# An antibody Fv against the exodeoxyribonuclease 7 small subunit

The target is the exodeoxyribonuclease 7 small subunit from Megamonas.

Target sequence: MGRKKLTFENAMESLEEIVQQLETGDIPLNELIDKYNEGMKLSAFCLSELSRAEQIINTEITVDKDNKIVETKLNLEGE

Starting Fv, numbered sequentially along each chain: VH: QVQLLQSGAELVRPGASVTLSCKASGYTFTDYDIHWVKQTPVRGLDWIGAFQIGLETQASNQKVKGRAILTADKSSSTAYMELRSLTSEDSAVYYCTRFNDELDTWVWGTGTTVTVSS VL: DVLMTQTPLSLPVSLGGQASISCRSSQSLLNVKGNNLLEWYLQKPGQSPKLLIYKGSNRFSGVPDRFSGSGSGTDFTLKISRVETEDLGVYYCFQDRRLPLTFGGGTKLEIK

A model of the two together, with the target as the first chain:
Amino acid sequence: MGRKKLTFENAMESLEEIVQQLETGDIPLNELIDKYNEGMKLSAFCLSELSRAEQIINTEITVDKDNKIVETKLNLEGE
Amino acid sequence: QVQLLQSGAELVRPGASVTLSCKASGYTFTDYDIHWVKQTPVRGLDWIGAFQIGLETQASNQKVKGRAILTADKSSSTAYMELRSLTSEDSAVYYCTRFNDELDTWVWGTGTTVTVSS
Amino acid sequence: DVLMTQTPLSLPVSLGGQASISCRSSQSLLNVKGNNLLEWYLQKPGQSPKLLIYKGSNRFSGVPDRFSGSGSGTDFTLKISRVETEDLGVYYCFQDRRLPLTFGGGTKLEIK
Repeated sequence: MGRKKLTFENAMESLEEIVQQLETGDIPLNELIDKYNEGMKLSAFCLSELSRAEQIINTEITVDKDNKIVETKLNLEGE
Repeated sequence: QVQLLQSGAELVRPGASVTLSCKASGYTFTDYDIHWVKQTPVRGLDWIGAFQIGLETQASNQKVKGRAILTADKSSSTAYMELRSLTSEDSAVYYCTRFNDELDTWVWGTGTTVTVSS
Repeated sequence: DVLMTQTPLSLPVSLGGQASISCRSSQSLLNVKGNNLLEWYLQKPGQSPKLLIYKGSNRFSGVPDRFSGSGSGTDFTLKISRVETEDLGVYYCFQDRRLPLTFGGGTKLEIK
């Protein structure tokens, strides 16, 4: 929420920040519900962007344990 | 280019609600947040909150205590702010604004004057 | 919240004179890229705020060079040389480093 255009990269960055905040547990209850809802909507946005990219390119995009994007080629079979 | 056109002046009674509109043009509406700012002569400029159109998520200043409901209509590229339980302290000029990352500046709406009187 | 303290509240000047306005933030406005997320606005009666300076020191397009911004971190200054009647109004500093977005209390520039 702020200055940046809504893109996959910016949404992933925001999602990572929300997950970190939820894991530390230092969030008041009223803010926790809002952060959880924001995280769910960011996740849905990111998944829809990956689904759109899957239709165009044959590349799997994953996040490693250091929260970095990893590109892996994948054979996609869809009907 | 980017323009934010706001609705006209409102005269409302205490305890009522008002809905202000902010029509956006010149960009992809769902790509950016719309922020709302209140201005009074005494207190100056105060941030009310923001709505991310594409995510349909709201952030609000704790000072408004959930009285501001932010929404948008994607088909008309219009953002809305509903203020509930109005008091005389809500009499102000309300602006919508959006950050333009190509110009590194905020684009401001035309402003809407709200007058709350009995 | 980032508190923005702006001084003075009222600033009388002579035409052709100089004005200096101070803005202090309770937290650093410097982001990880080295930019100060501090803007200066002028608002004339009946108008929306108009951008003068962004990122602490960058003059916005069309703004005369007699306006200059300086400072970093928590201390910022707007200077106006050779003040003209079109410069009258209320000046605000504004930070967009953190939510809630916050503004200074304003400085009314007026002719003595």

All structures and effects on binding described here are computed, not measured.

## The heavy-chain loops and the target's N-terminus

The first step mutates heavy Q52→N in CDR-H2, where the glutamine lies against target M1. The mutation is predicted to be deleterious, and no reliable binding arrangement emerges. Asparagine keeps the amide but is one methylene shorter, so reach may matter here. The starting design remains the reference, the best design so far.

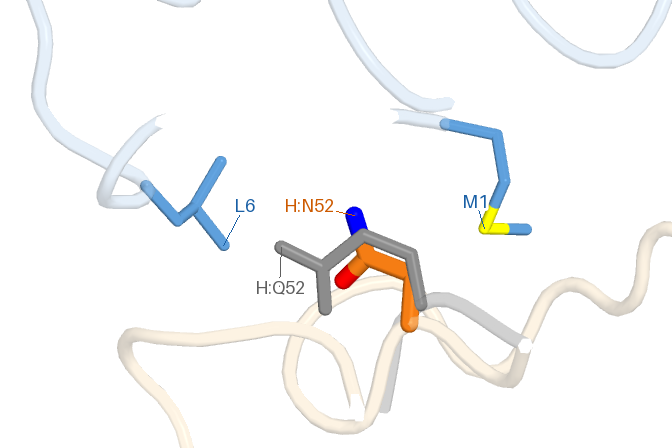
Heavy Q52→N near target M1 and L6, with the old side chain gray, the new one orange and target residues blue. Here and below, any dashes link polar atoms that lie close in one sampled model; the text counts only contacts that most of the models share.

Heavy D101→L replaces a CDR-H3 aspartate that only grazes target K5. The change is predicted to be neutral and is not kept. Leucine brushes target R3 and K5, heavy D104 gains a salt bridge to R3, and heavy W106 moves from R3 to target G2. These exchanges may roughly cancel.

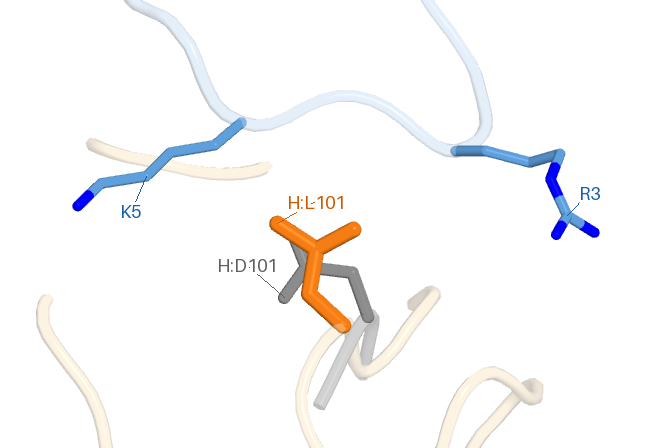
Heavy D101→L with target R3 and K5.

Heavy T30→S removes a methyl group from a CDR-H1 residue in marginal contact with target L6. The variant ranks level with the reference and is set aside. Serine is just as peripheral, which suggests that the methyl contributes little.

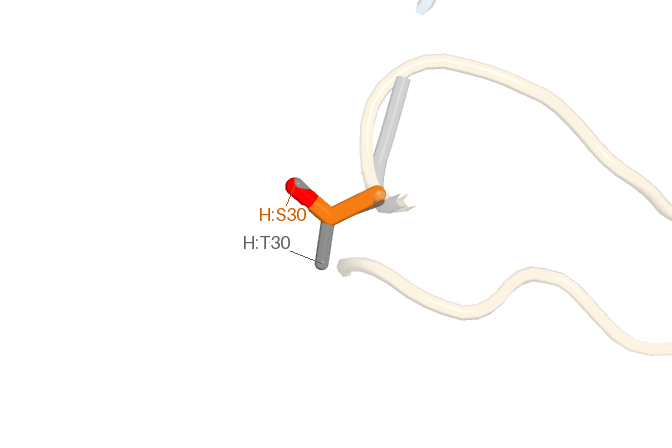
Heavy T30→S, with no target residue close enough to be drawn.

## Around target M1, G2 and R3

Heavy T57 in CDR-H2 rests against K41 on a target helix. With T57→L, predicted affinity is higher, and this design becomes the reference. Leucine keeps K41 and also reaches target M1 and E38. Lysine and glutamate have nonpolar stems beneath their charged tips, and a longer hydrophobic side chain probably covers these better.

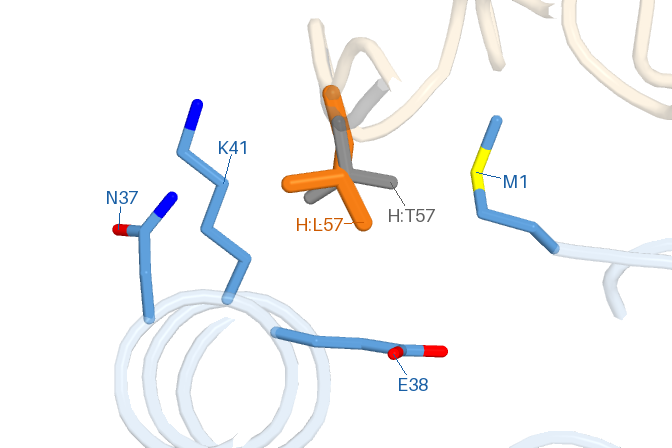
Heavy T57→L among target M1, N37, E38 and K41.

Heavy D33→S alters a CDR-H1 residue that touches target M1 and hydrogen-bonds to the backbone of target G2. It is predicted to be beneficial and joins L57 in the reference. Serine gives up M1 but keeps the hydrogen bond. Heavy D101 now meets target K4 and hydrogen-bonds to the backbone of target K5, although light K33 comes near the like-charged K4 and light L37 loosens its contact with target R3. A small, uncharged hydrogen-bonding group may let the target's N-terminal segment settle more comfortably.

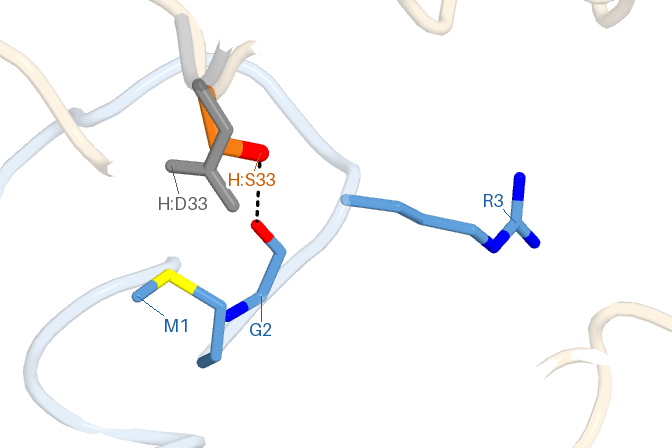
Heavy D33→S with target M1, G2 and R3.

Light L101→Y changes a CDR-L3 residue with no consistent target contact. Predicted affinity is essentially unchanged, so the reference keeps leucine. The tyrosine does reach target R3, but an added contact need not bring a net gain.

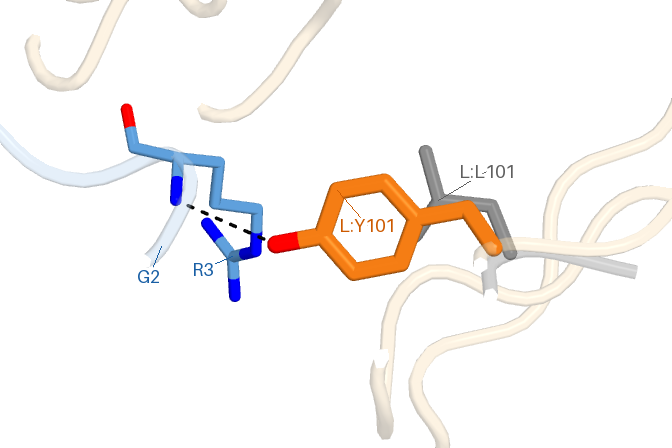
Light L101→Y beside target G2 and R3.

## CDR-H2 and the helical face

Heavy L55 nestles against a hydrophobic patch formed by target L6, L42 and F45. The L55→F variant scores below the reference. Phenylalanine retains the patch and adds contact and a backbone hydrogen bond with target K41, while heavy F99 gains target K4. However, heavy E56 loses its own backbone bond to K41, and heavy Q52 loses L6. The larger ring seems to displace its neighbors.

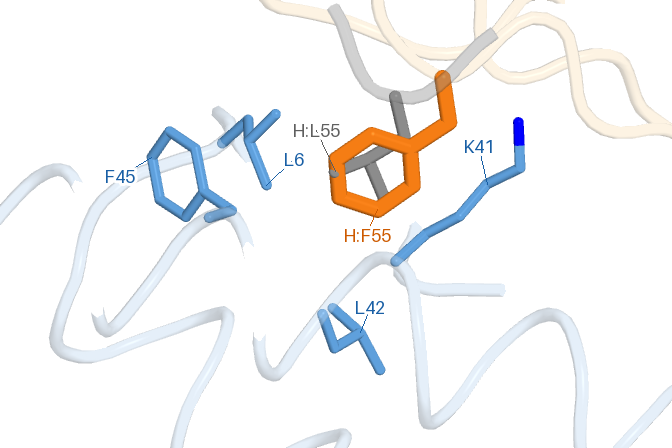
Heavy L55→F against target L6, K41, L42 and F45.

Heavy A59→M lengthens a side chain that touches target M1. The variant ranks alongside the reference and is not adopted. Methionine still contacts M1, and heavy H35 gains a hydrogen bond to the target G2 backbone, but heavy Q52 and L57 lose M1 and heavy D101 loses target K4. The extra bulk appears mainly to redistribute contacts.

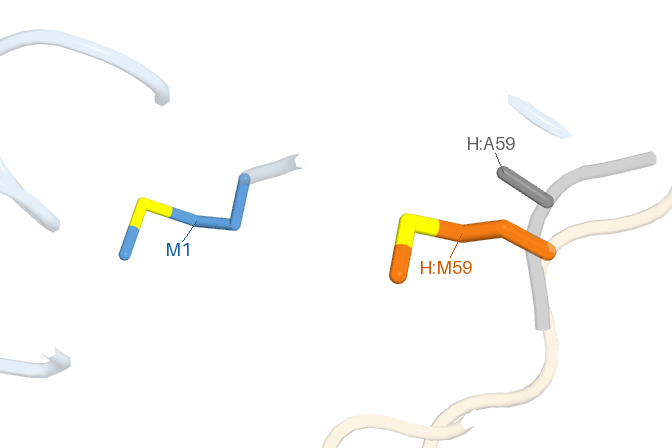
Heavy A59→M next to target M1.

## CDR-H1 and CDR-H3 along the basic segment

Heavy D101→L is tried again, now on the reference carrying S33 and L57, where the aspartate touches target K4 and bonds to the K5 backbone. This time predicted affinity is far lower, and the model cannot place the complex with confidence. Leucine's side chain has neither charge nor hydrogen-bonding capacity, which probably matters only once D101 is engaged. A mutation's effect depends on its background.

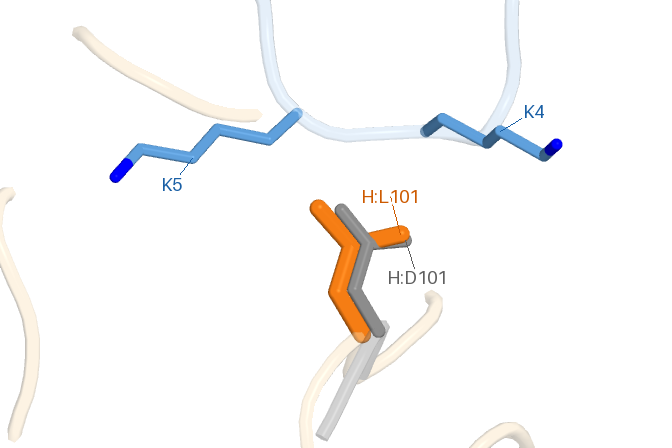
Heavy D101→L overlaid on the reference pose, with target K4 and K5.

The next step combines heavy D31→G, S33→T and D101→L. D31 lies against target K5 and forms a backbone-to-backbone hydrogen bond with target L6, while S33 and D101 bond to the target backbone at G2 and K5. The combination ranks far worse, with no dependable pose. D101→L alone produces a similar result, so the other mutations cannot be judged.

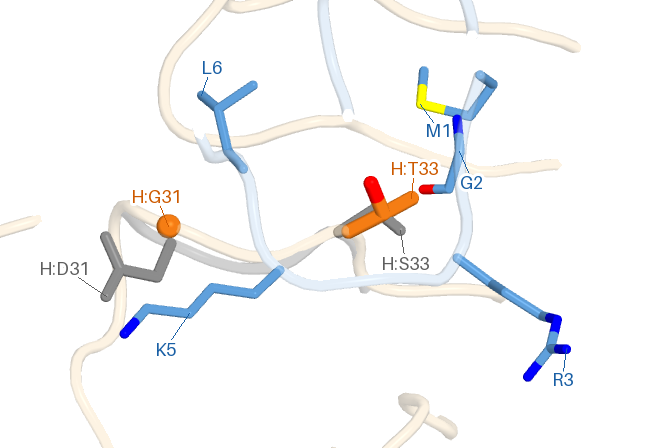
Heavy D31→G and S33→T overlaid on the reference pose, with target M1, G2, R3, K5 and L6.

Heavy Y32→Q replaces a ring that lies along target K4 and K5. The mutation is predicted to be strongly deleterious, leaving the binding geometry uncertain. A flexible amide is probably a poor substitute for a broad aromatic surface against lysine side chains.

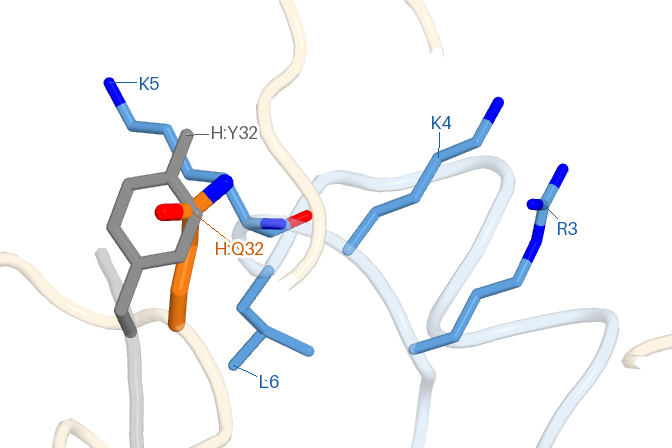
Heavy Y32→Q with target R3, K4, K5 and L6.

Heavy S33→L puts a hydrophobic residue in place of the serine that bonds to the target G2 backbone. It scores far below the reference and yields no trustworthy complex. Aspartate and serine can both make that bond, whereas the leucine side chain cannot and may also crowd the target.

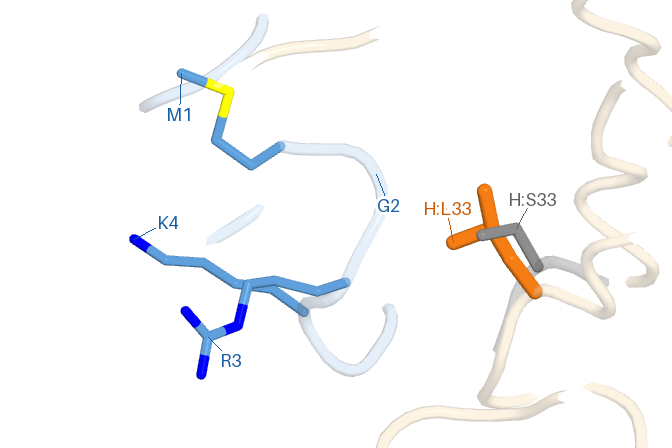
Heavy S33→L with target M1, G2, R3 and K4.

Heavy Y32→T exchanges the ring beside target K4 and K5 for a short, branched side chain. Predicted affinity is much lower, and the pose is unresolved. Threonine offers a hydroxyl, as tyrosine does, so this result and the glutamine one together point to the ring as the likely contributor.

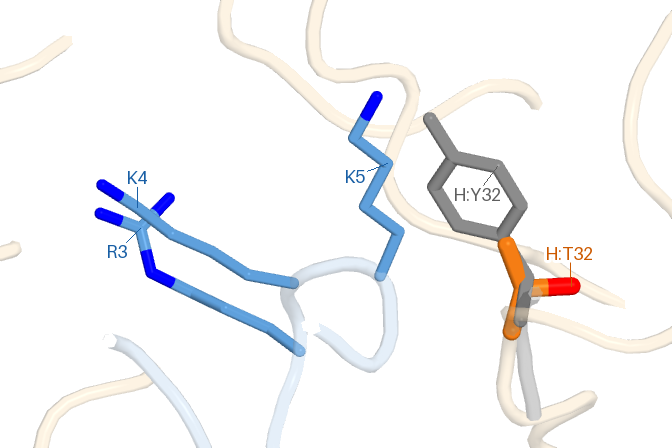
Heavy Y32→T near target R3, K4 and K5.

Heavy D31→E, Y32→Q and F99→E together alter residues that contact target K5 and L6, K4 and K5, and R3, respectively. The variant ranks far worse, and no convincing arrangement is found. Acidic residues might seem suited to this basic stretch, but here they do not make up for Y32→Q. Their individual effects remain unknown.

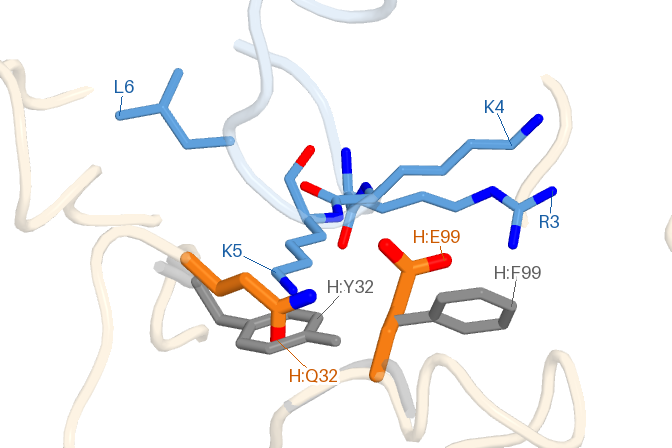
Heavy F99→E and Y32→Q overlaid on the reference pose, with target R3, K4, K5 and L6.

## CDR-H2 and the light-chain loops

Heavy L55→S, heavy A59→G and light L99→Q change the leucine on the target's L6, L42 and F45 patch along with two residues touching target M1. The set is predicted to be strongly deleterious. All the new residues make only faint contact, though heavy A50 picks up M1 and heavy L57 picks up L42. Lost hydrophobic packing is the likely cause, but it cannot be assigned to one mutation.

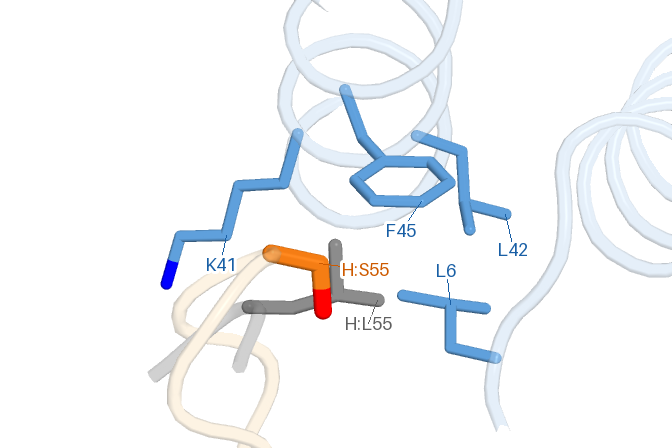
Heavy L55→S facing target L6, K41, L42 and F45.

Light D96 in CDR-L3 lies against target R3 and forms a salt bridge with it. With D96→Q, the design scores far below the reference. Glutamine hardly reaches R3 and the pose shifts, suggesting that the charge pair helps hold the target in register.

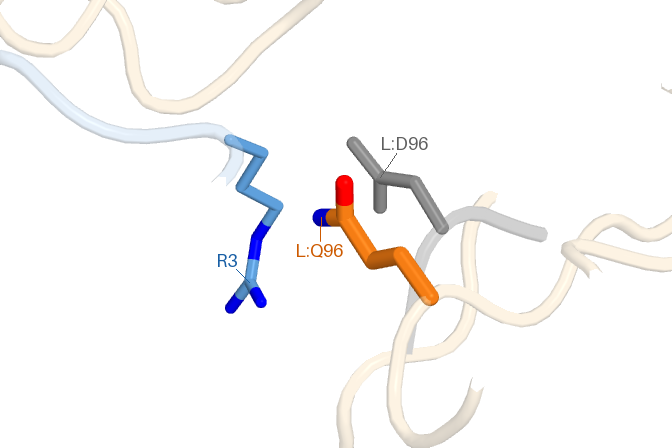
Light D96→Q with target R3.

Heavy A59→M, light L37→P and light L101→Y are then combined. In the reference, A59 touches target M1, L37 skims target R3, and L101 has no stable partner. Predicted affinity is higher, and all three mutations are kept. Y101 lies against R3 and hydrogen-bonds to its backbone, while P37 stays marginal. M59 and light L99 contact target G2, and heavy framework K65 forms a salt bridge with target D34. Heavy Q52 and L57 release M1, and heavy Y32 releases target K4. The methionine and tyrosine are each neutral alone and the proline is untested alone, so the gain may reflect the proline or cooperation among them.

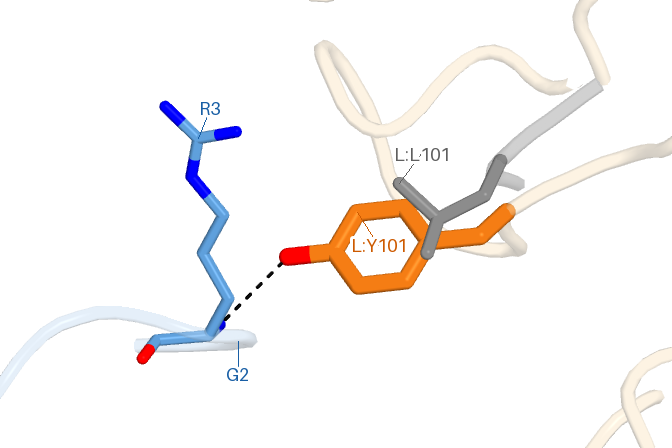
Light L101→Y with target G2 and R3.

## The assembled interface

This last design is the best overall, carrying heavy D33→S, T57→L and A59→M with light L37→P and L101→Y. It ranks far better than the start, and its predicted interface is moderately confident.

Final Fv: VH: QVQLLQSGAELVRPGASVTLSCKASGYTFTDYSIHWVKQTPVRGLDWIGAFQIGLELQMSNQKVKGRAILTADKSSSTAYMELRSLTSEDSAVYYCTRFNDELDTWVWGTGTTVTVSS VL: DVLMTQTPLSLPVSLGGQASISCRSSQSLLNVKGNNPLEWYLQKPGQSPKLLIYKGSNRFSGVPDRFSGSGSGTDFTLKISRVETEDLGVYYCFQDRRLPYTFGGGTKLEIK

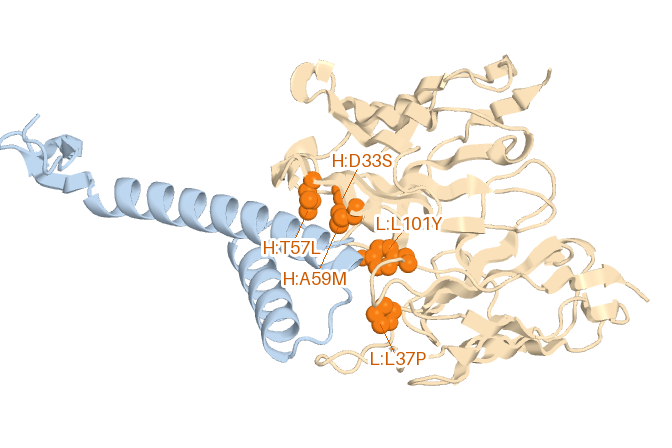
The final complex, with the target pale blue, the binder pale orange and side chains that differ from the start as orange spheres.

## What the target asks of a binder

The predictions favor a binder that grips both the target's basic N-terminal segment and the neighboring helical face. Along the segment, they favor an acid at light 96 for target R3, an aromatic ring at heavy 32 for K5, and a small hydrogen-bonding side chain at heavy 33 for the G2 backbone. Heavy Q52 is preferred to asparagine, and heavy D101 is preferred to leucine once S33 and L57 are present. Heavy F99 and W106 flank R3 and heavy D31 bonds to the target L6 backbone, though none is tested alone.

On the helical face, the predictions favor leucine at heavy 55 for target L6, L42 and F45, and leucine at heavy 57 for the stems of E38 and K41. Heavy M59, light P37 and light Y101 are supported only as a set.

The changes they disfavor are neutralizing light 96, removing the ring at heavy 32, placing a bulky hydrophobe at heavy 33, enlarging heavy 55 to phenylalanine, and stripping several hydrophobic contacts at once.